# Substitutions in a nanobody designed against a 14-3-3 domain-containing protein

Target, a 14-3-3 domain-containing protein: MDRTDLIQKAKLAEQAERYDDMADCMREVTEMGDICNNVLKLLDNYLITNSKNPESKVFYLKMKGDYYRYLAEVASGDNKSKTIENSQQAYQSAFDISKTEMEPTHPIRLGLALNFSVFFYEILNSPDKACELAKKAFDDAIAELDQLHEESYKDSTLIMQLLRDNLTLWTSDNAPEEGNAGEGEAGETEN

Starting nanobody binder, numbered sequentially along the chain: QVQLQESGGGLVQAGGSLRLSCTTSGFTSSNYIDSWFRQAPGEEREFVGAIFGSDGSTDYADSVEGRFTISRDNAKNTFYLQMNSLKTEDTAVYYCARLDEPPNPRRDLAVELVWGQGTQVTVSS

In silico complex, binder last:
């Protein structure tokens, strides 16, 4: 799903005076918002309230954080601030539970740390916090690698690799400019 | 790509039983939750119950607890809703759904909510 690309495409269509194309992109953005709101309604009214174990509660709260983050990517004005706050509160609630109830190598705990770190980086524009959270989650998982379960080790190691990939990308983007003479080196490694 | 297909709906008399099936395909993660919802005409879609993929634990709506049971057969990629002691108010279209974290090599894990097409259950008095 590529919410930011739809907004960018709508802006490019407006600049090119392609108002039919602009209207199509904005209709897609509205439909994505409706889907997010429907999922959030299911989470709030049914799934979170009926959750009886920490694993499902962390999963639902993480999803709530994710869908509010998706809304924040397409939101504007006063609504964006509230949407961001809701995303952060959901992620933080999930994070607090996961730290006390789940092993550091658990795929749900790792996936939460990954998405919460992306929230800090892309939504709050806080790369230091994003890196700190991602690094802590990765290091804690590394320290307990011998406790990985066979049925989930592929998911866990994949997410750990994603955490490390993001850290590599984010630290090269935020490296001090000492010794950086070329513009190409600073932006080269995104893909 | 995850796909879901319900089956097993039909007409049944009050007090009777029915088992719904939901066949799933296209997923590789242990991080998912499989759910049943229902929607009566003119009503909002209502939660029935859920089963967590990794440990098989279940949650139910109060209105069906004790009467309905969710189970899974991983060998058949299928999860079930066993409905017992059916009442006329259980008449609805029943939907299965999956909340899945498919692999995403980008900056985060995408979360995906996928719905089945629905199967009609009608409970006659």
């Amino acid at each position: 799903m590529d919410r930011t690309d739809l907004i960018q495409k709508a802006k490019l269509a407006e600049q090119a005076e392609r108002y039919d194309d602009m209207a199509d992109c904005m209709r897609e953005v509205t439909e994505m918002g409706d889907i997010c709101n429907n999922v959030l309604k299911l989470l709030d009214n049914y799934l979170i309230t009926n959750s009886k174990n920490p694993e499902s509660k962390v999963f639902y709260l993480k999803m709530k954080g994710d869908y509010y983050r998706y809304l924040a990517e397409v939101a504007s004005g006063d609504n964006k601030s509230k949407t961001i706050e809701n995303s952060q509160q959901a992620y933080q609630s999930a994070f607090d539970i996961s730290k006390t109830e789940m092993e550091p190598t658990h795929p749900i705990r790792l996936g939460l740390a990954l998405n919460f770190s992306v929230f800090f980086y892309e939504i709050l524009n806080s790369p230091d916090k994003a890196c700190e959270l991602a690094k802590k989650a990765f290091d804690d998982a590394i320290a307990e690698l011998d406790q990985l379960h066979e049925e989930s080790y592929k998911d866990s190691t994949l997410i750990m690799q994603l955490l490390r990939d993001n850290l590599t990308l984010w630290t090269s983007d935020n490296a001090p400019e000492e010794g950086n003479a070329g513009e190409g080196e600073a932006g080269e490694t995104e893909n | 790509q995850v796909q879901l297909q319900e089956s097993g709906g039909g007409l049944v008399q009050a007090g009777g039983s029915l088992r719904l099936s939901c066949t799933t395909s296209g997923f590789t993660s242990s991080n998912y939750i499989d759910s049943w919802f229902r929607q009566a005409p003119g009503e909002e879609r209502e939660f029935v119950g859920a089963i967590f993929g990794s440990d098989g634990s279940t949650d139910y709506a109060d209105s069906v607890e004790g009467r309905f049971t969710i189970s899974r057969d991983n060998a058949k990629n299928t999860f079930y809703l066993q409905m017992n002691s059916l009442k006329t108010e259980d008449t609805a279209v029943y939907y299965c759904a999956r909340l899945d974290e498919p692999p995403n090599p980008r900056r985060d894990l995408a979360v995906e909510l996928v719905w089945g097409q629905g199967t009609q259950v009608t409970v006659s008095s």

All structures and effects on binding are computational predictions, not measurements.

## 1. Ser35→Arg, Leu109→Asn, Val111→Leu

According to the structural model, Ser35→Arg, Leu109→Asn and Val111→Leu together greatly decrease binding, so the starting design remains the baseline. In its CDR3, Leu109 makes a backbone hydrogen bond to target Asn115 and Val111 rests against target Asp66 and Tyr67, while CDR1 Ser35 has no consistent contact. The candidate cannot be placed reliably, which leaves the cause unresolved.

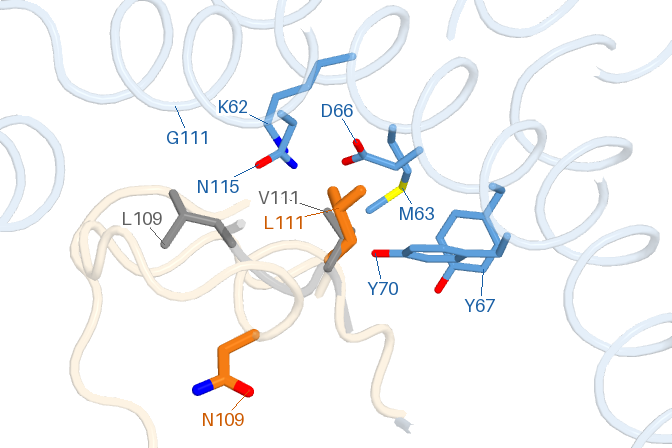
Val111→Leu and Leu109→Asn are overlaid on the baseline pose near target Asp66, Tyr67 and Asn115, with old side chains gray, new ones orange and target residues blue. Throughout, dashed lines are the polar contacts of just the one model drawn; only those that persist from model to model count as bonds in the text.

## 2. Ser30→Tyr, Ser54→Arg, Asp59→Leu

The candidate with Ser30→Tyr, Ser54→Arg and Asp59→Leu is predicted to be a worse binder than the baseline. The original residues hydrogen-bond to target Asp155, Glu55 and the Lys52 backbone, respectively. Disrupting these polar pairings may be responsible, although no dependable pose emerges.

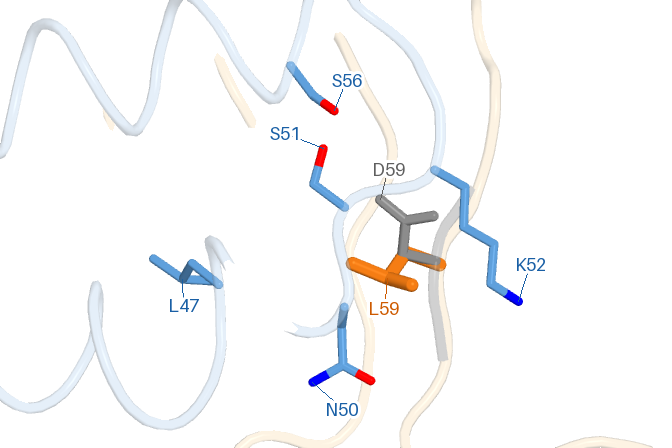
Asp59→Leu is overlaid on the baseline pose near target Asn50, Ser51 and Lys52.

## 3. Asn31→Glu, Asp59→Tyr, Arg107→Asn

Set against the baseline, the candidate with Asn31→Glu, Asp59→Tyr and Arg107→Asn is a much weaker predicted binder. Beforehand, binder Asn31 touches target Pro107, binder Asp59 engages target Asn50 through Lys52, and binder Arg107 forms a backbone hydrogen bond to target Asn166. Tyrosine may fit the aspartate's polar site poorly, but the new contacts are uncertain.

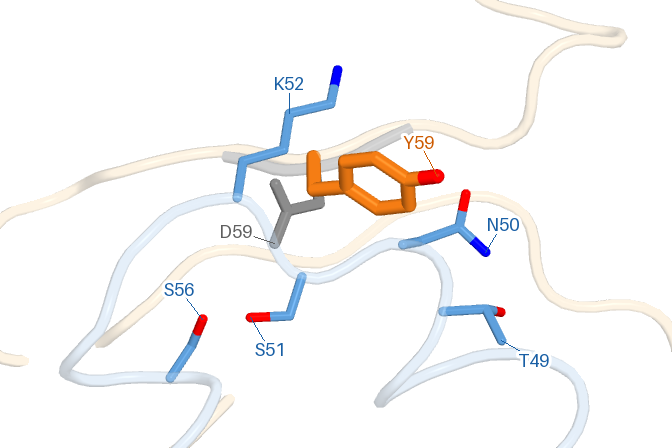
Asp59→Tyr is overlaid on the baseline pose beside target Asn50, Ser51 and Lys52.

## 4. Phe52→Leu

The computed binding outcome for Phe52→Leu is a large gain, and this candidate becomes the baseline. In CDR2, phenylalanine lies against target Glu55, Ser56, Phe59 and Ile108, whereas leucine retains only Glu55. The contacts do not explain the gain, though leucine may let the surrounding loop settle more comfortably.

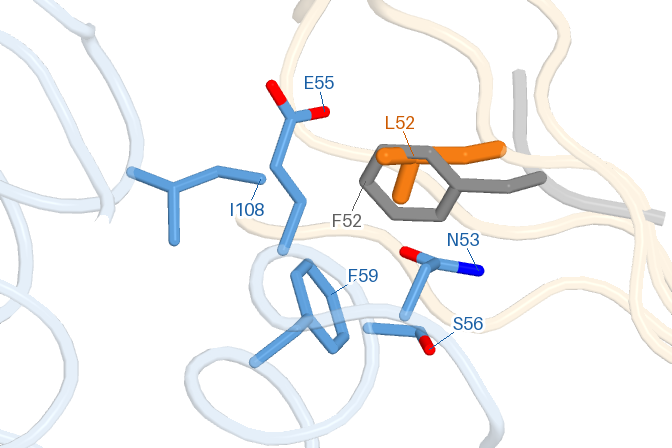
Phe52→Leu is shown with target Glu55, Ser56, Phe59 and Ile108.

## 5. Ser30→Glu, Ser57→Tyr, Asp59→Thr

Swapped into the baseline, Ser30→Glu, Ser57→Tyr and Asp59→Thr severely impair predicted binding. Binder Ser30 originally hydrogen-bonds to target Asp155, binder Ser57 grazes target Asn53, and binder Asp59 bonds to target Asn53, Ser56 and the Lys52 backbone. Glutamate could repel target Asp155, and threonine may not reproduce the carboxylate's hydrogen bonds, but no reliable pose is available to check either idea.

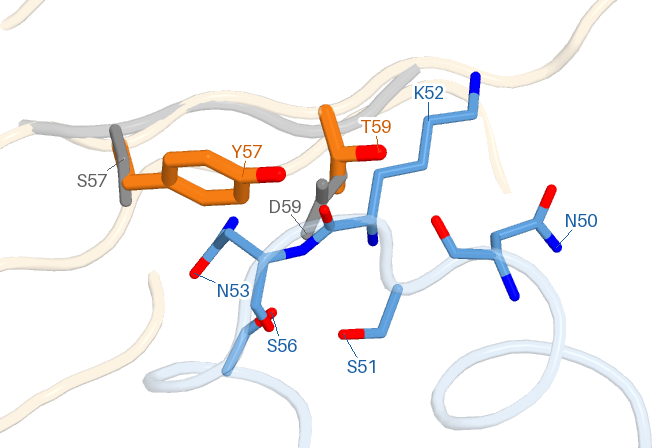
Asp59→Thr and Ser57→Tyr are overlaid on the baseline pose near target Lys52, Asn53 and Ser56.

## 6. Asp55→Ser, Pro102→Ile, Asn104→Arg

According to the model, Asp55→Ser, Pro102→Ile and Asn104→Arg greatly increase binding, and all three enter the baseline. Binder Asp55 holds a negative charge near target Glu55, and serine replaces that pairing with a hydrogen bond. In CDR3, position 102 has no stable contact before or after, and Arg104 gains only a faint touch on target Tyr70. Relief of repulsion is a plausible explanation, although the serine is not tested alone.

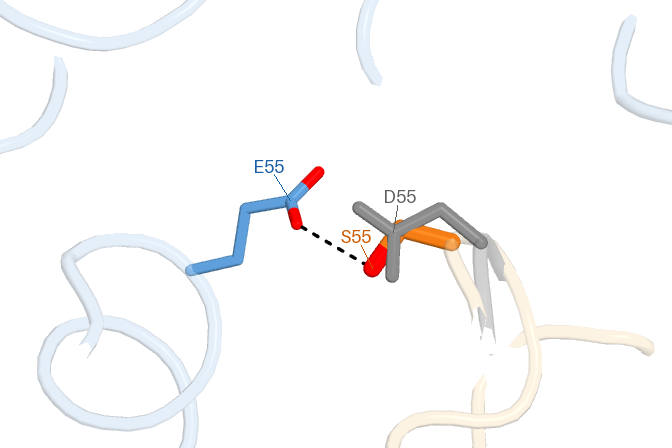
Asp55→Ser is shown beside target Glu55.

## 7. Pro105→Arg

The Pro105→Arg candidate is predicted to be about as good a binder as the baseline and is not retained. Proline skims target Leu162, while arginine forms salt bridges with target Asp2 and Asp5. Meanwhile, binder Pro103 loses target Leu158, and binder Leu109 loses target Gly111 and Leu114. The lost packing may offset the added charge pairing.

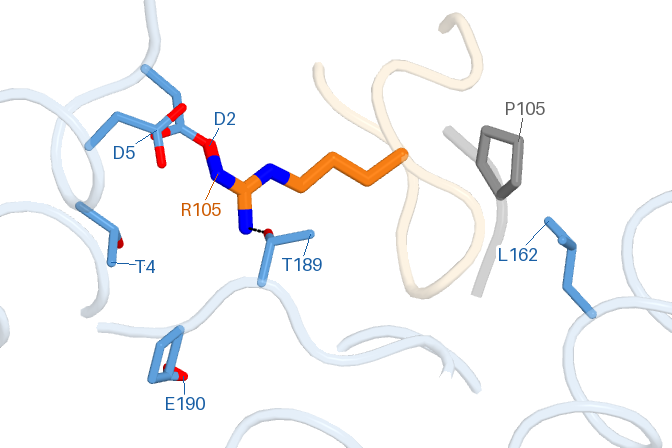
Pro105→Arg is shown with target Asp2, Asp5 and Leu162.

## 8. Pro103→Phe

The Pro103→Phe candidate, set against the baseline, is a weaker binder in the model. Phenylalanine extends proline's contact with target Leu158 to Ile159 and Leu162, but binder Leu109 loses target Gly111. Although the ring suits this hydrophobic patch chemically, its bulk or the loss of proline's rigidity may disturb CDR3.

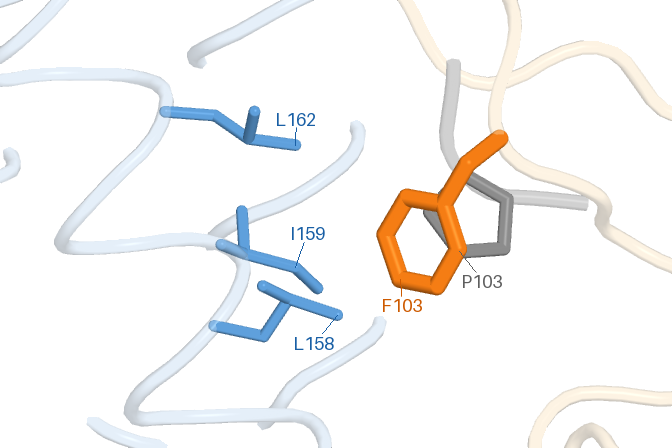
Pro103→Phe is shown with target Leu158, Ile159 and Leu162.

## 9. Asp34→Asn, Pro105→Arg, Glu112→Tyr

For Asp34→Asn, Pro105→Arg and Glu112→Tyr, the predicted binding outcome is roughly a wash, and the baseline stands. On the binder, position 34 still lacks a steady partner, Arg105 gives up proline's light touch on target Leu162, and Tyr112 just reaches target Tyr67. Packing on target Leu158 and Gly111 is lost elsewhere. The salt bridges of candidate 7 do not recur, suggesting that they are not dependable.

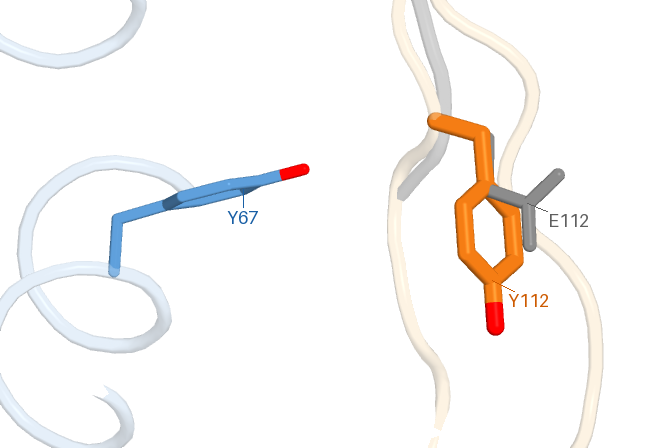
Glu112→Tyr is shown beside target Tyr67.

## 10. Ser55→Asp, Ile102→Pro, Ala110→Leu

Introduced into the baseline, Ser55→Asp, Ile102→Pro and Ala110→Leu sharply impair modelled binding. Aspartate again confronts target Glu55 with a like charge in place of a hydrogen bond, while binder position 102 remains without steady contact. Binder Leu110 meets target Tyr70 more fully than alanine does, but CDR3 loses packing on target Leu158 and Gly111. The result supports the repulsion proposed for candidate 6 without isolating it.

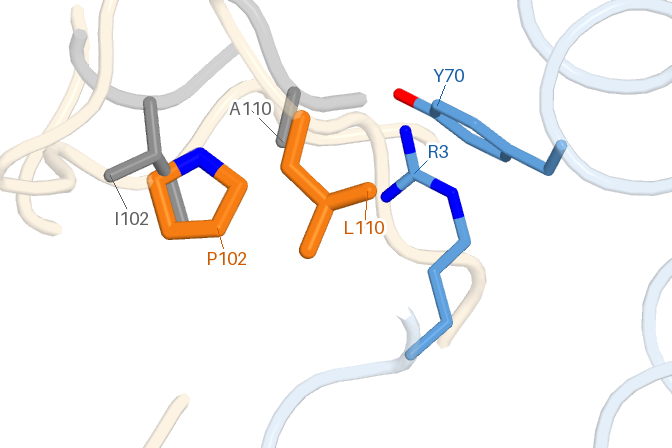
Ala110→Leu and Ile102→Pro are shown with target Arg3 and Tyr70.

## 11. Pro105→Tyr, Arg107→Gln, Leu109→Ser

With Pro105→Tyr, Arg107→Gln and Leu109→Ser, predicted binding trails the baseline by a wide margin. Tyrosine finds no stable partner, and glutamine trades arginine's salt bridge with target Asp2 for a backbone hydrogen bond to target Asn166. Serine keeps the backbone bond to target Asn115 but loses leucine's packing against target Gly111, Leu114 and Ile159. Removing this hydrophobic contact probably contributes.

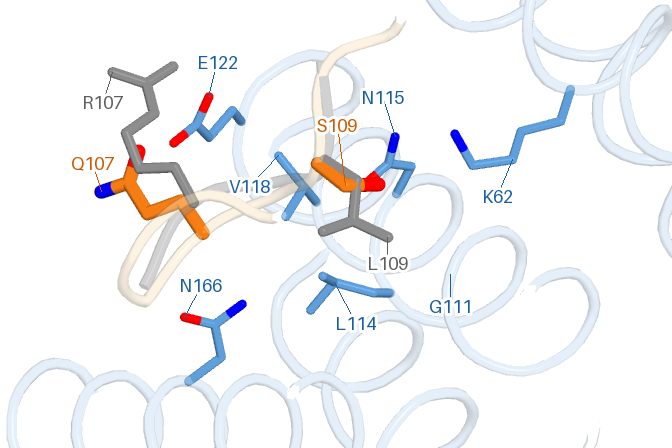
Leu109→Ser and Arg107→Gln are shown with target Gly111, Leu114, Asn115 and Asn166.

## 12. Arg107→Tyr

According to the model, Arg107→Tyr decreases binding relative to the baseline. The salt bridge with target Asp2 gives way to packing on target Leu162, Asp165 and Asn166, with a backbone hydrogen bond to the last. The added contacts evidently do not compensate, perhaps because a rigid ring fits this partly polar site poorly.

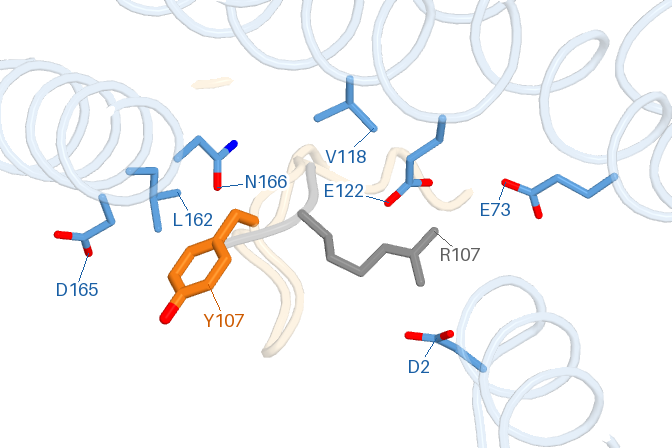
Arg107→Tyr is shown with target Asp2, Leu162, Asp165 and Asn166.

## 13. Ser29→Arg, Leu99→Met, Val111→Leu

The candidate with Ser29→Arg, Leu99→Met and Val111→Leu is expected to bind about as well as the baseline, which is kept. Binder position 29 only brushes target Asp155 either way. Methionine adds target Leu47 to existing contacts with Phe59, Tyr60 and Met63. Binder Leu111 keeps valine's contacts, adding packing on target Tyr67 and a backbone hydrogen bond to target Tyr70. This hydrophobic face may already be adequately covered.

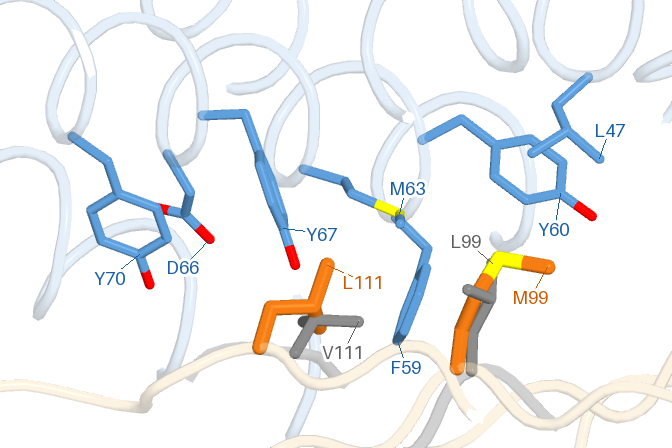
Val111→Leu and Leu99→Met are shown with target Leu47, Phe59, Met63 and Tyr67.

## 14. Leu52→Lys, Asp59→Leu, Arg107→Leu

Compared with the baseline, the candidate with Leu52→Lys, Asp59→Leu and Arg107→Leu is a far weaker predicted binder. The replaced residues supply, respectively, packing on target Glu55 and Ile108, hydrogen bonds around target Lys52, and the salt bridge with target Asp2. The new pose is unresolved, but a leucine side chain cannot supply either polar interaction, which may contribute.

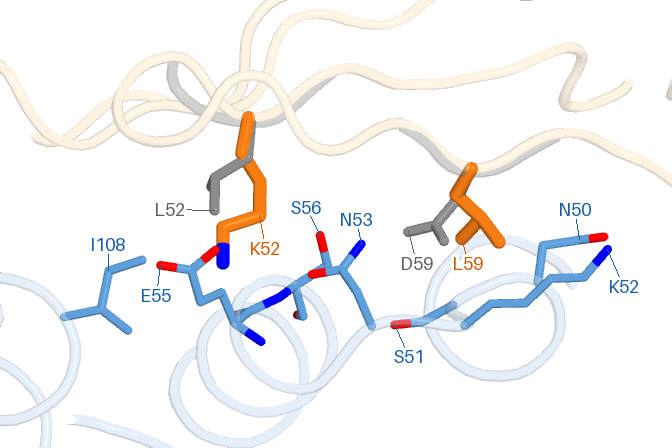
Asp59→Leu and Leu52→Lys are overlaid on the baseline pose near target Lys52, Glu55 and Ile108.

## 15. Gly53→Ser, Arg107→Gly, Ala110→Val

The computed binding outcome for Gly53→Ser, Arg107→Gly and Ala110→Val is a gain, and all three join the baseline. Binder position 53 has no consistent contact in either form. Glycine exchanges the salt bridge with target Asp2 for a backbone hydrogen bond to target Asn166, and valine sits against target Tyr70, which alanine scarcely reaches. Elsewhere, binder Leu52 shifts from target Ile108 to Ser56. Loop flexibility and fuller packing may both help, but their effects cannot be separated.

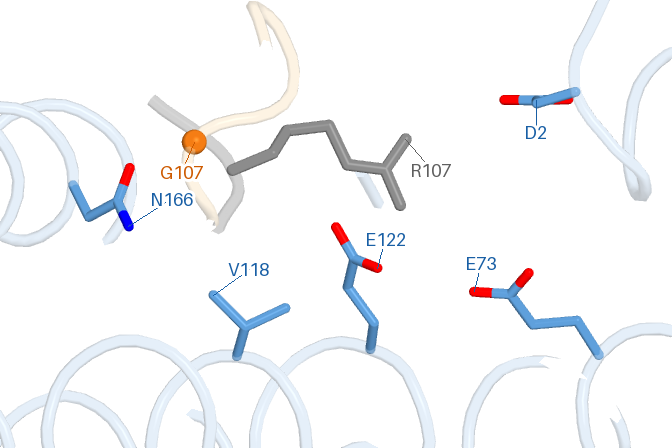
Arg107→Gly is shown with target Asp2, Glu122 and Asn166.

## 16. Leu52→Tyr

Swapped into the baseline, Leu52→Tyr leaves predicted binding essentially unaltered and is not adopted. Tyrosine keeps the contact with target Glu55 and exchanges target Ser56 for His106 and Ile108. An aromatic ring is therefore tolerated in this background, so smaller size alone is unlikely to explain candidate 4.

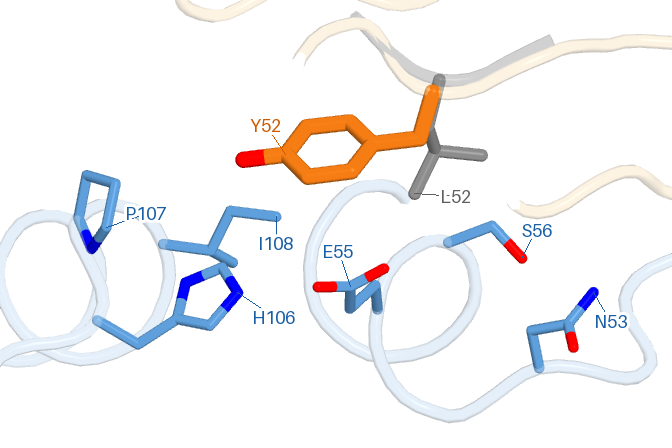
Leu52→Tyr is shown with target Glu55, Ser56, His106 and Ile108.

## Final design and what the target favors

Candidate 15 is the best overall and is predicted to bind far better than the starting design. It carries Phe52→Leu, Gly53→Ser, Asp55→Ser, Pro102→Ile, Asn104→Arg, Arg107→Gly and Ala110→Val.

Final sequence: QVQLQESGGGLVQAGGSLRLSCTTSGFTSSNYIDSWFRQAPGEEREFVGAILSSSGSTDYADSVEGRFTISRDNAKNTFYLQMNSLKTEDTAVYYCARLDEIPRPRGDLVVELVWGQGTQVTVSS

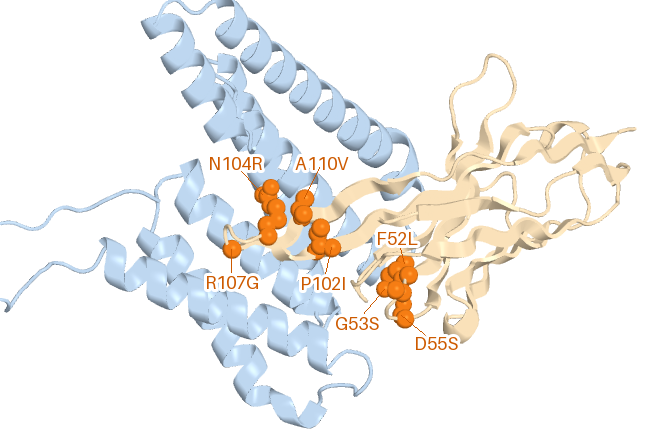
The final complex shows the target in pale blue and the binder in pale orange, with substituted side chains as orange spheres.

The predictions favor hydrophobic coverage of the target's helices, bordered by matched polar groups. Binder Ile33, Leu99 and Val111 together cover target Phe59, Tyr60 and Met63, while framework Phe37 and Phe47 meet target Tyr46 and Leu47. In CDR3, Leu109 packs against target Leu114 and Ile159, and Val110 against target Tyr70. Binder Glu101 and Asp108 form salt bridges with target Lys62 and Arg69, though neither is varied.

In CDR2, the predictions favor leucine or tyrosine at 52, a small neutral hydrogen-bonding residue at 55, and aspartate at 59. They disfavor a negative charge facing target Glu55, phenylalanine at binder 52 or 103, and tyrosine at binder 107, where glycine is accommodated. Every candidate that replaces binder Asp59 or makes binder Leu109 polar also fares worse, although always alongside other substitutions. Adding contacts with a larger side chain does not by itself improve predicted binding.